Biochemist: The target is a DUF2093 domain-containing protein from Phenylobacterium sp.: MDASNKTGGPDLAVIHYGDGDFTVVRPGRFVLCAVSGVKIPLEALRYWSAVQQEAYAGPSEALTRWRGLNP

The starting nanobody, numbered sequentially along its chain, is: EVQLVESGGGLVQPGGSLTLSCAASGFTFSRYLMAWYRQAPGKKRELVAGIDGFGETTYMDSVKGRFTISRDNAKNSVYLQMNSLRAEDTAVYYCAAVQFNSRPPLEYWGQGTLVTVSS

Predicted complex (target, then binder):
Amino acid sequence: MDASNKTGGPDLAVIHYGDGDFTVVRPGRFVLCAVSGVKIPLEALRYWSAVQQEAYAGPSEALTRWRGLNP
Amino acid sequence: EVQLVESGGGLVQPGGSLTLSCAASGFTFSRYLMAWYRQAPGKKRELVAGIDGFGETTYMDSVKGRFTISRDNAKNSVYLQMNSLRAEDTAVYYCAAVQFNSRPPLEYWGQGTLVTVSS
Repeated sequence: MDASNKTGGPDLAVIHYGDGDFTVVRPGRFVLCAVSGVKIPLEALRYWSAVQQEAYAGPSEALTRWRGLNP
Repeated sequence: EVQLVESGGGLVQPGGSLTLSCAASGFTFSRYLMAWYRQAPGKKRELVAGIDGFGETTYMDSVKGRFTISRDNAKNSVYLQMNSLRAEDTAVYYCAAVQFNSRPPLEYWGQGTLVTVSS
């Protein structure tokens, strides 16, 4: 009955971001964008950094992070 | 070998239109975030527009409503339609391909195409 716990357990997934793919470490419905803080449903997760172990909500956030690393 | 080849630059009057193209080869195009950057003399390179493999777009504020980025995955190409051009849009425009998901992140750049907006 623990699947409904919302505080950062069941709904917030824990992901290991790999080279070209990610692995779900702890199941959940979303992760948080490292740039904007918005929730990213796992089925919409397209952008991450394996080096930084962080995810991005969309192309704007990913490009903002990329530009900051490559001015 | 990865190649990005820009084309379509030229001289255009204020208020005019121009379409830039970028032909890509040597990588799995559909997995890359494609972007247009520009650099005017004496200025830093700035992001103009980006489009991911699912068609989701982003634009810098000053070009919203005037520029449209698109991609054709079957032709491995990305396009920038530039309308209502202004003198401030004068720059060398660069095509870029970025995959943030890889370790290390992969990035490739074209050689650029010059757009001049002048009466």

Structural biologist: Every structure here is predicted, and every binding outcome is inferred from those predictions, not measured.

Biochemist: Does mutating binder arginine 103 to alanine and proline 105 to isoleucine give the target a stronger partner?

Structural biologist: Yes, a stronger predicted partner, which becomes the running best. In CDR3, Ala103 keeps the backbone hydrogen bond to target Asp19 but releases target Ala50. Pro105 only grazes target Val51, whereas Ile105 rests against target Ser49 and Trp66, perhaps repaying that loss.

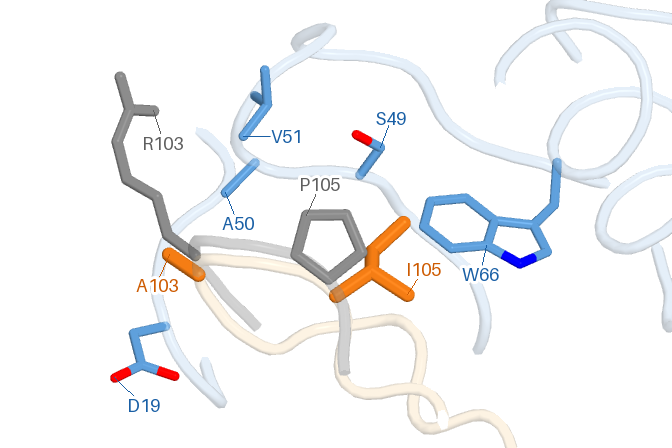
Arginine 103 to alanine and proline 105 to isoleucine (old gray, new orange), with target Asp19, Ser49, Ala50, Val51 and Trp66 (blue). The close-ups each come from a single predicted structure, whose polar contacts are dashed; only those that persist from model to model count as bonds in the text.

Biochemist: Would leucine 33 to serine with phenylalanine 100 to aspartate hurt the binder's grip?

Structural biologist: Yes, predicted binding weakens greatly, and no reliable complex emerges. Leu33 in CDR1 and Phe100 in CDR3 both cover target Tyr47 and Leu63, a hydrophobic surface that probably suits small polar replacements poorly.

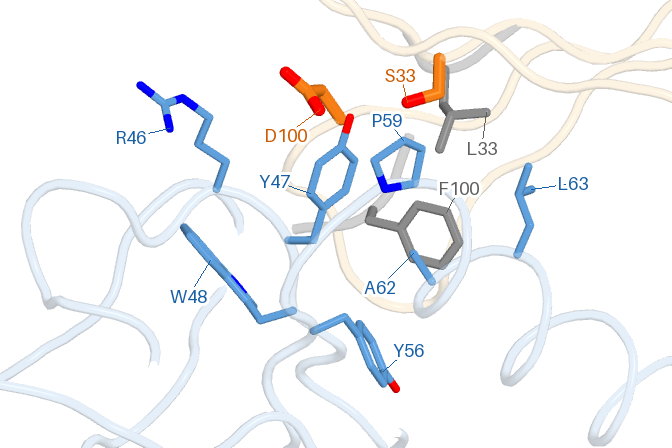
Leucine 33 to serine and phenylalanine 100 to aspartate, overlaid on the earlier pose near target Tyr47, Pro59 and Leu63.

Biochemist: Is leucine 33 to isoleucine with phenylalanine 54 to tyrosine a gain or a loss?

Structural biologist: A large predicted gain, and both carry forward. Ile33 still meets target Tyr47, Pro59 and Leu63, and Tyr54 in CDR2 still lies against target Arg46. Binder Val98 now reaches target Leu63, suggesting a snugger fit, though neither mutation can take sole credit.

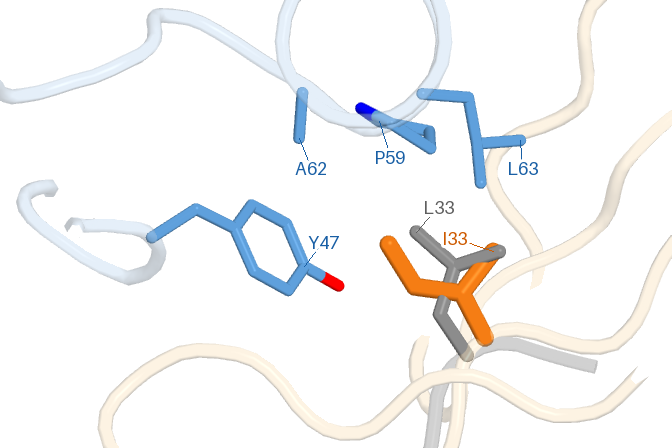
Leucine 33 to isoleucine, with target Tyr47, Pro59, Ala62 and Leu63.

Biochemist: Compared with the running best, do arginine 31 to lysine, glycine 50 to methionine and glutamate 107 to glycine improve binding?

Structural biologist: Yes, modelled binding improves, and all three stay. Position 31 makes no lasting contact either way. Met50 in CDR2 covers target Pro59 and Leu63, plausibly filling space glycine leaves empty. Gly107 in CDR3 gives up a hydrogen bond to target Trp66 and a salt bridge to target Arg67, but binder Trp109 settles against that tryptophan.

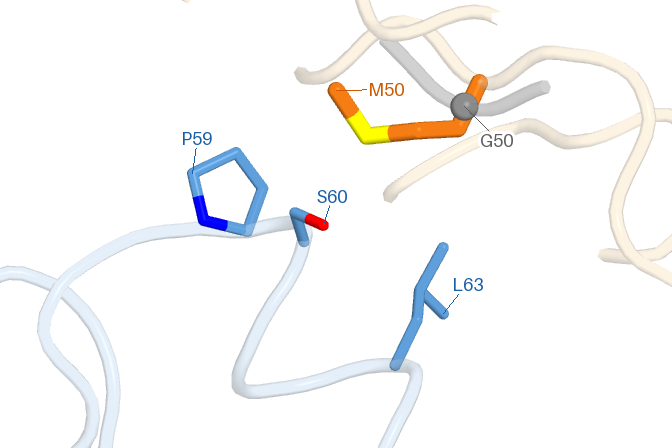
Glycine 50 to methionine, with target Pro59, Ser60 and Leu63.

Biochemist: Do valine 98 to methionine and isoleucine 105 to tryptophan make a stronger partner?

Structural biologist: No, a far weaker one is predicted. Met98 keeps valine's contacts, and Trp105 spreads beyond target Ser49 to its neighbours, including Trp48 and Trp66. However, binder Ile33 loses target Leu63, and binder Asn101 loses a backbone hydrogen bond to target Trp48. The added bulk may unseat them.

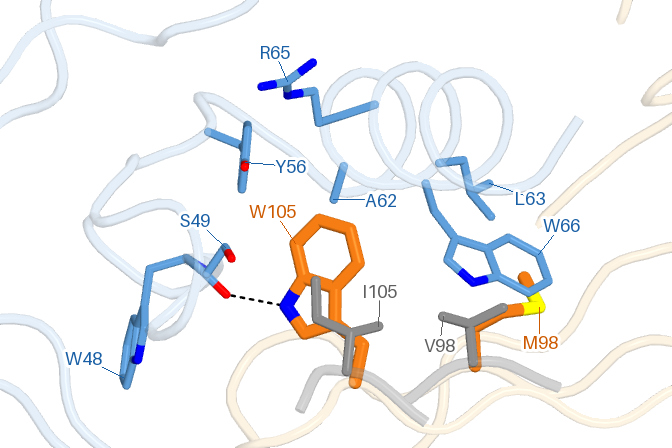
Valine 98 to methionine and isoleucine 105 to tryptophan, with target Trp48, Ser49, Leu63 and Trp66.

Biochemist: Would tyrosine 54 to aspartate with glycine 107 to glutamate loosen the grip?

Structural biologist: Yes, it is expected to weaken binding, although Asp54 and Glu107 form salt bridges with target Arg46 and Arg67, respectively. The tyrosine's packing disappears, and binder Trp109 leaves target Trp66. Charged groups must shed water to pair, so these bridges may not repay the lost aromatic contacts.

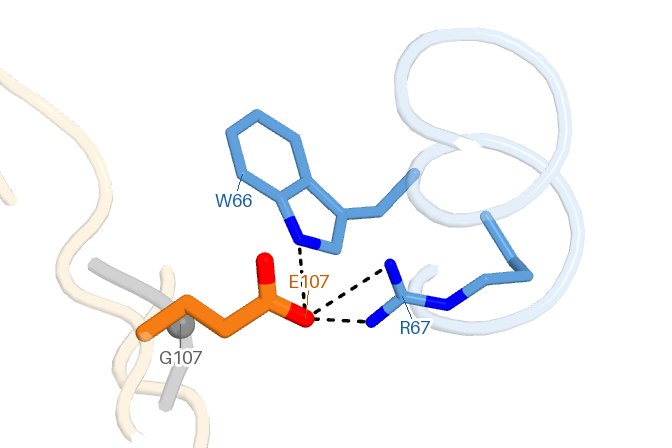
Glycine 107 to glutamate, with target Trp66 and Arg67.

Biochemist: Is combining isoleucine 33 to leucine, alanine 103 to serine and isoleucine 105 to valine a gain or a loss?

Structural biologist: A large computed loss. Leu33 slips off target Tyr47, Ser103 lacks the backbone hydrogen bond to target Asp19, and Val105 trades target Ser49 for Trp66. Even conservative mutations can apparently add up to a poor fit.

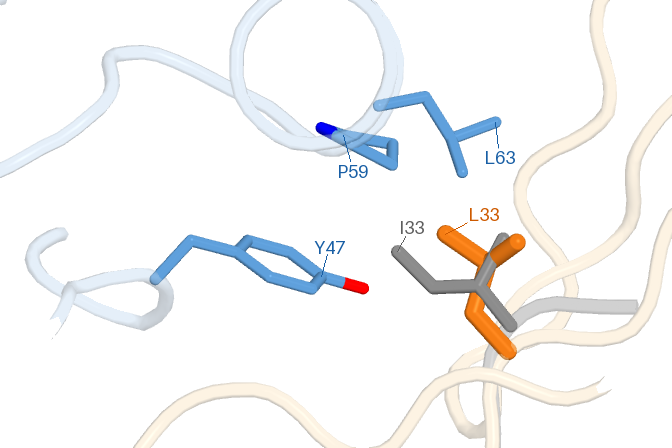
Isoleucine 33 to leucine, with target Tyr47, Pro59 and Leu63.

Biochemist: Does binding improve with tyrosine 54 to tryptophan and glycine 107 to phenylalanine?

Structural biologist: No, predicted binding declines sharply. Trp54 stays on target Arg46, and Phe107 presses against target Trp66. But binder Val98 loses that tryptophan and binder Phe100 loses target Tyr47, so the larger rings may displace existing packing.

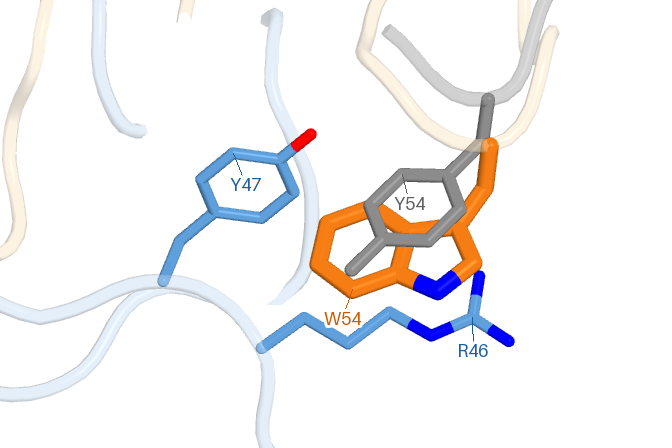
Tyrosine 54 to tryptophan, with target Arg46 and Tyr47.

Biochemist: Does changing methionine 50, asparagine 101 and isoleucine 105 all to glycine yield a stronger partner?

Structural biologist: No, a much weaker one in the models. Packing from positions 50 and 105 largely vanishes, and Gly101 in CDR3 loses asparagine's hydrogen bonds to the target backbone at Gly20, Arg46 and Trp48. Glycine may also make the loop floppier.

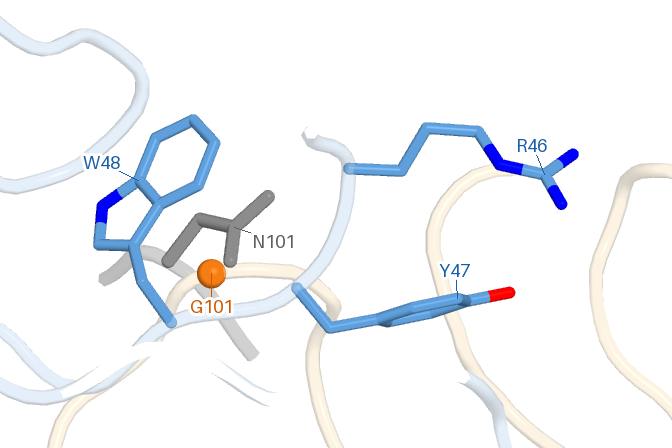
Asparagine 101 to glycine, with target Arg46, Tyr47 and Trp48.

Biochemist: Would isoleucine 33 to leucine with phenylalanine 100 to isoleucine hurt the grip?

Structural biologist: Yes, the predicted grip weakens. Phe100 spans target Tyr47, Tyr56, Ala62, Leu63 and Trp66, of which Ile100 reaches only Tyr47 and Ala62. Leu33 again loses target Tyr47. This broad patch seems to suit a ring.

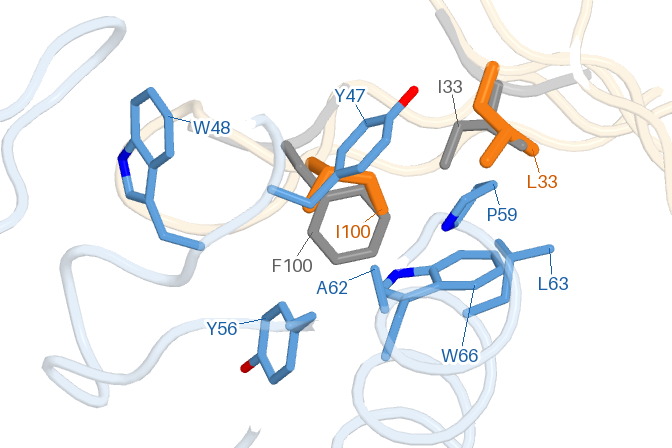
Isoleucine 33 to leucine and phenylalanine 100 to isoleucine, with target Tyr47, Tyr56, Leu63 and Trp66.

Biochemist: Do methionine 50 to glycine, tyrosine 54 to phenylalanine and isoleucine 105 to proline amount to a gain or a loss?

Structural biologist: A heavy predicted loss. Phe54 retains target Arg46, but Gly50 merely brushes target Leu63, and Pro105 abandons target Ser49. These reversions probably strip away useful packing.

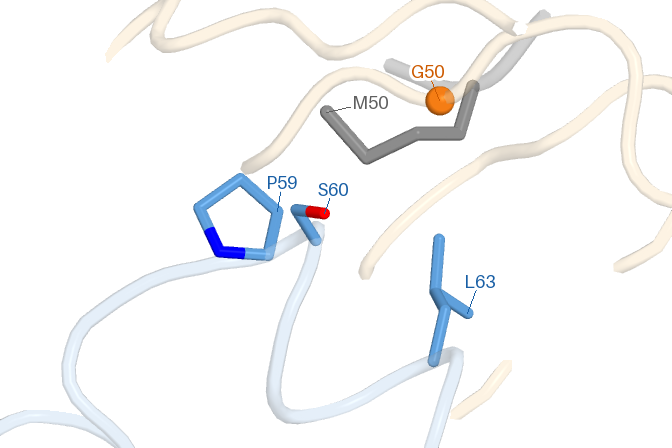
Methionine 50 to glycine, with target Pro59, Ser60 and Leu63.

Biochemist: Against the running best, do aspartate 52 to methionine and isoleucine 105 to asparagine improve binding?

Structural biologist: No, computed binding falls steeply, and the variant cannot be placed with confidence. Asp52 in CDR2 hydrogen-bonds to target Tyr47, a role methionine is ill suited to fill. Replacing Ile105 beside target Ser49 may also contribute.

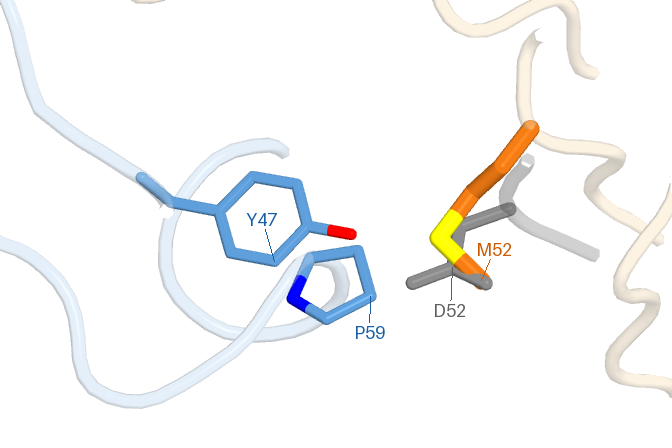
Aspartate 52 to methionine, with target Tyr47 and Pro59.

Biochemist: Do methionine 50 to tyrosine, glutamate 56 to serine and valine 98 to leucine give a stronger partner?

Structural biologist: No, a far weaker one is expected. Tyr50 adds a hydrogen bond to the backbone of target Ser60, and Leu98 keeps valine's partners. Yet Ser56 in CDR2 lets go of target Pro59, and binder Phe100 loses target Leu63, possibly through crowding.

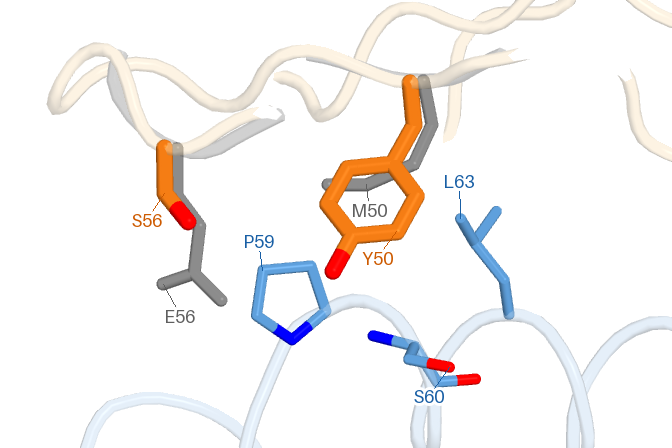
Methionine 50 to tyrosine and glutamate 56 to serine, with target Pro59, Ser60 and Leu63.

Biochemist: Would isoleucine 33 to leucine with tyrosine 54 to glycine weaken the hold?

Structural biologist: Yes, modelled binding weakens. Leu33 once more misses target Tyr47, and Gly54 has no side chain to lay against target Arg46. Either loss could matter.

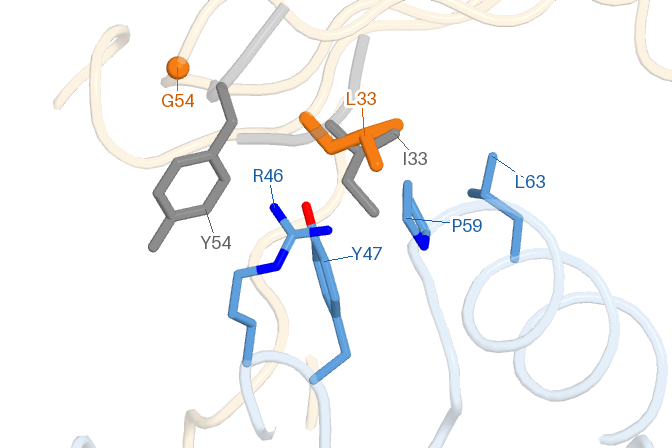
Isoleucine 33 to leucine and tyrosine 54 to glycine, with target Arg46, Tyr47, Pro59 and Leu63.

Biochemist: Is glutamine 99 to leucine with serine 102 to valine a gain or a loss?

Structural biologist: A predicted gain, making this the running best. In CDR3, position 99 has no persistent target contact before or after. Val102, like serine, only skims target Asp19 and Ala50, now also grazing target Gly20. The contacts do not explain the improvement.

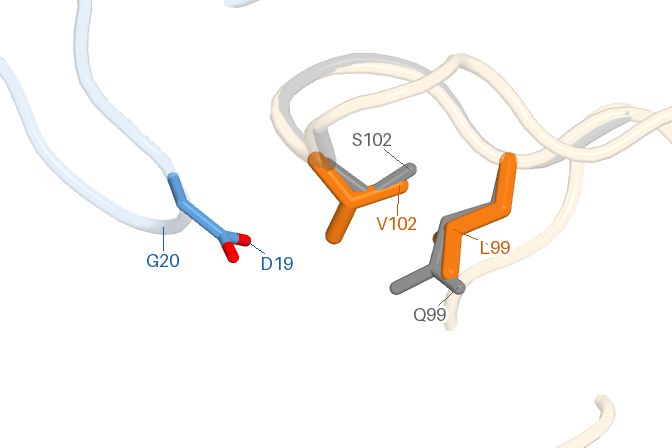
Glutamine 99 to leucine and serine 102 to valine, with target Asp19 and Gly20.

Biochemist: Does binding improve with tyrosine 54 to phenylalanine and glycine 107 to aspartate?

Structural biologist: No, it is predicted to decline. Phe54 keeps target Arg46, though binder Glu56 loses its salt bridge there. Asp107 bonds to target Trp66 and Arg67, while binder Trp109 loses that tryptophan. As with glutamate, the exchange may be unfavorable.

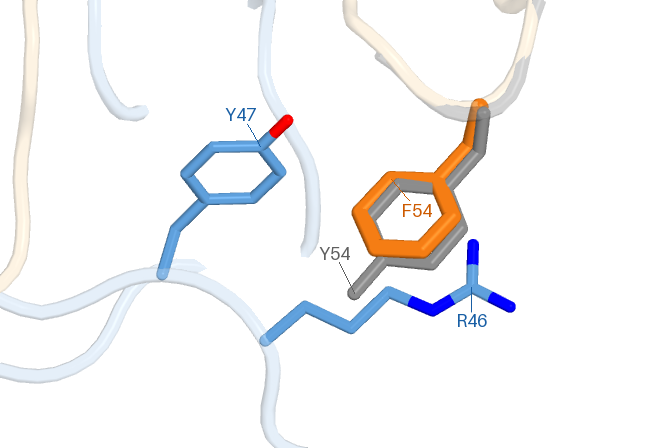
Tyrosine 54 to phenylalanine, with target Arg46 and Tyr47.

Biochemist: Do isoleucine 33 to tryptophan, alanine 103 to arginine and isoleucine 105 to leucine make a stronger partner?

Structural biologist: No, a far weaker predicted partner, with no trustworthy binding arrangement. Tryptophan may overfill isoleucine's place against target Tyr47, Pro59 and Leu63, but the mutations beside target Asp19 and Ser49 could share responsibility.

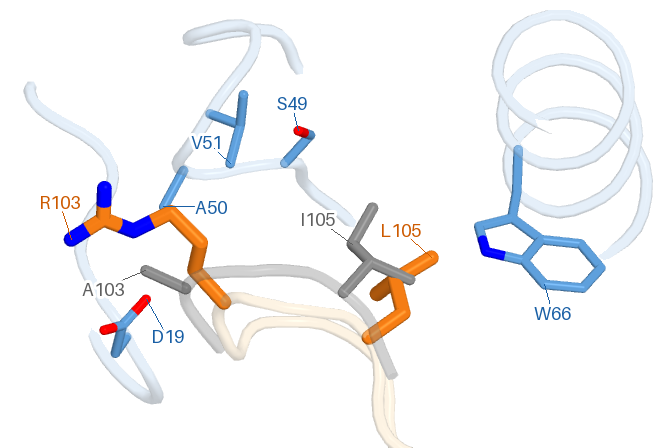
Alanine 103 to arginine and isoleucine 105 to leucine, with target Asp19, Ser49 and Trp66.

Biochemist: Which design is best overall?

Structural biologist: The one carrying Lys31, Ile33, Met50, Tyr54, Leu99, Val102, Ala103, Ile105 and Gly107. Its interface is confidently modelled, and its predicted binding is far better than the starting design's: EVQLVESGGGLVQPGGSLTLSCAASGFTFSKYIMAWYRQAPGKKRELVAMIDGYGETTYMDSVKGRFTISRDNAKNSVYLQMNSLRAEDTAVYYCAAVLFNVAPILGYWGQGTLVTVSS

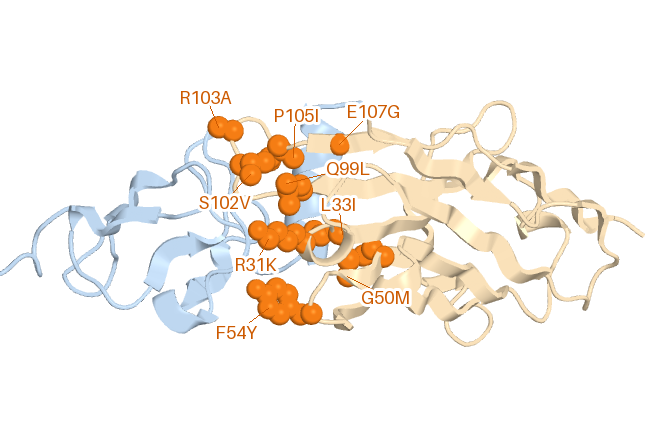
The final complex, with the target pale blue, the binder pale orange and mutated side chains as orange spheres.

Biochemist: What does this target want from a binder?

Structural biologist: The predictions favor closely fitted hydrophobic cover over target Tyr47 and the helix bearing Pro59, Leu63 and Trp66. The binder supplies it with branched Ile33 and Val98, flexible Met50 and aromatic Phe100, while tiny Gly107 appears to leave room for framework Trp109.

Around that core, they favor binder Asp52 hydrogen-bonding to target Tyr47, binder Asn101 engaging the target backbone, and binder Ile105 against target Ser49. Target Arg46 takes both a ring and an acid, the binder's Tyr54 and Glu56.

Because the mutations come in groups, individual preferences remain inferences. Still, the predictions argue against putting polar residues in the core, trimming contact residues to glycine, adding bulk at binder positions 33, 98, 105 or 107, and gaining salt bridges at the expense of aromatic packing.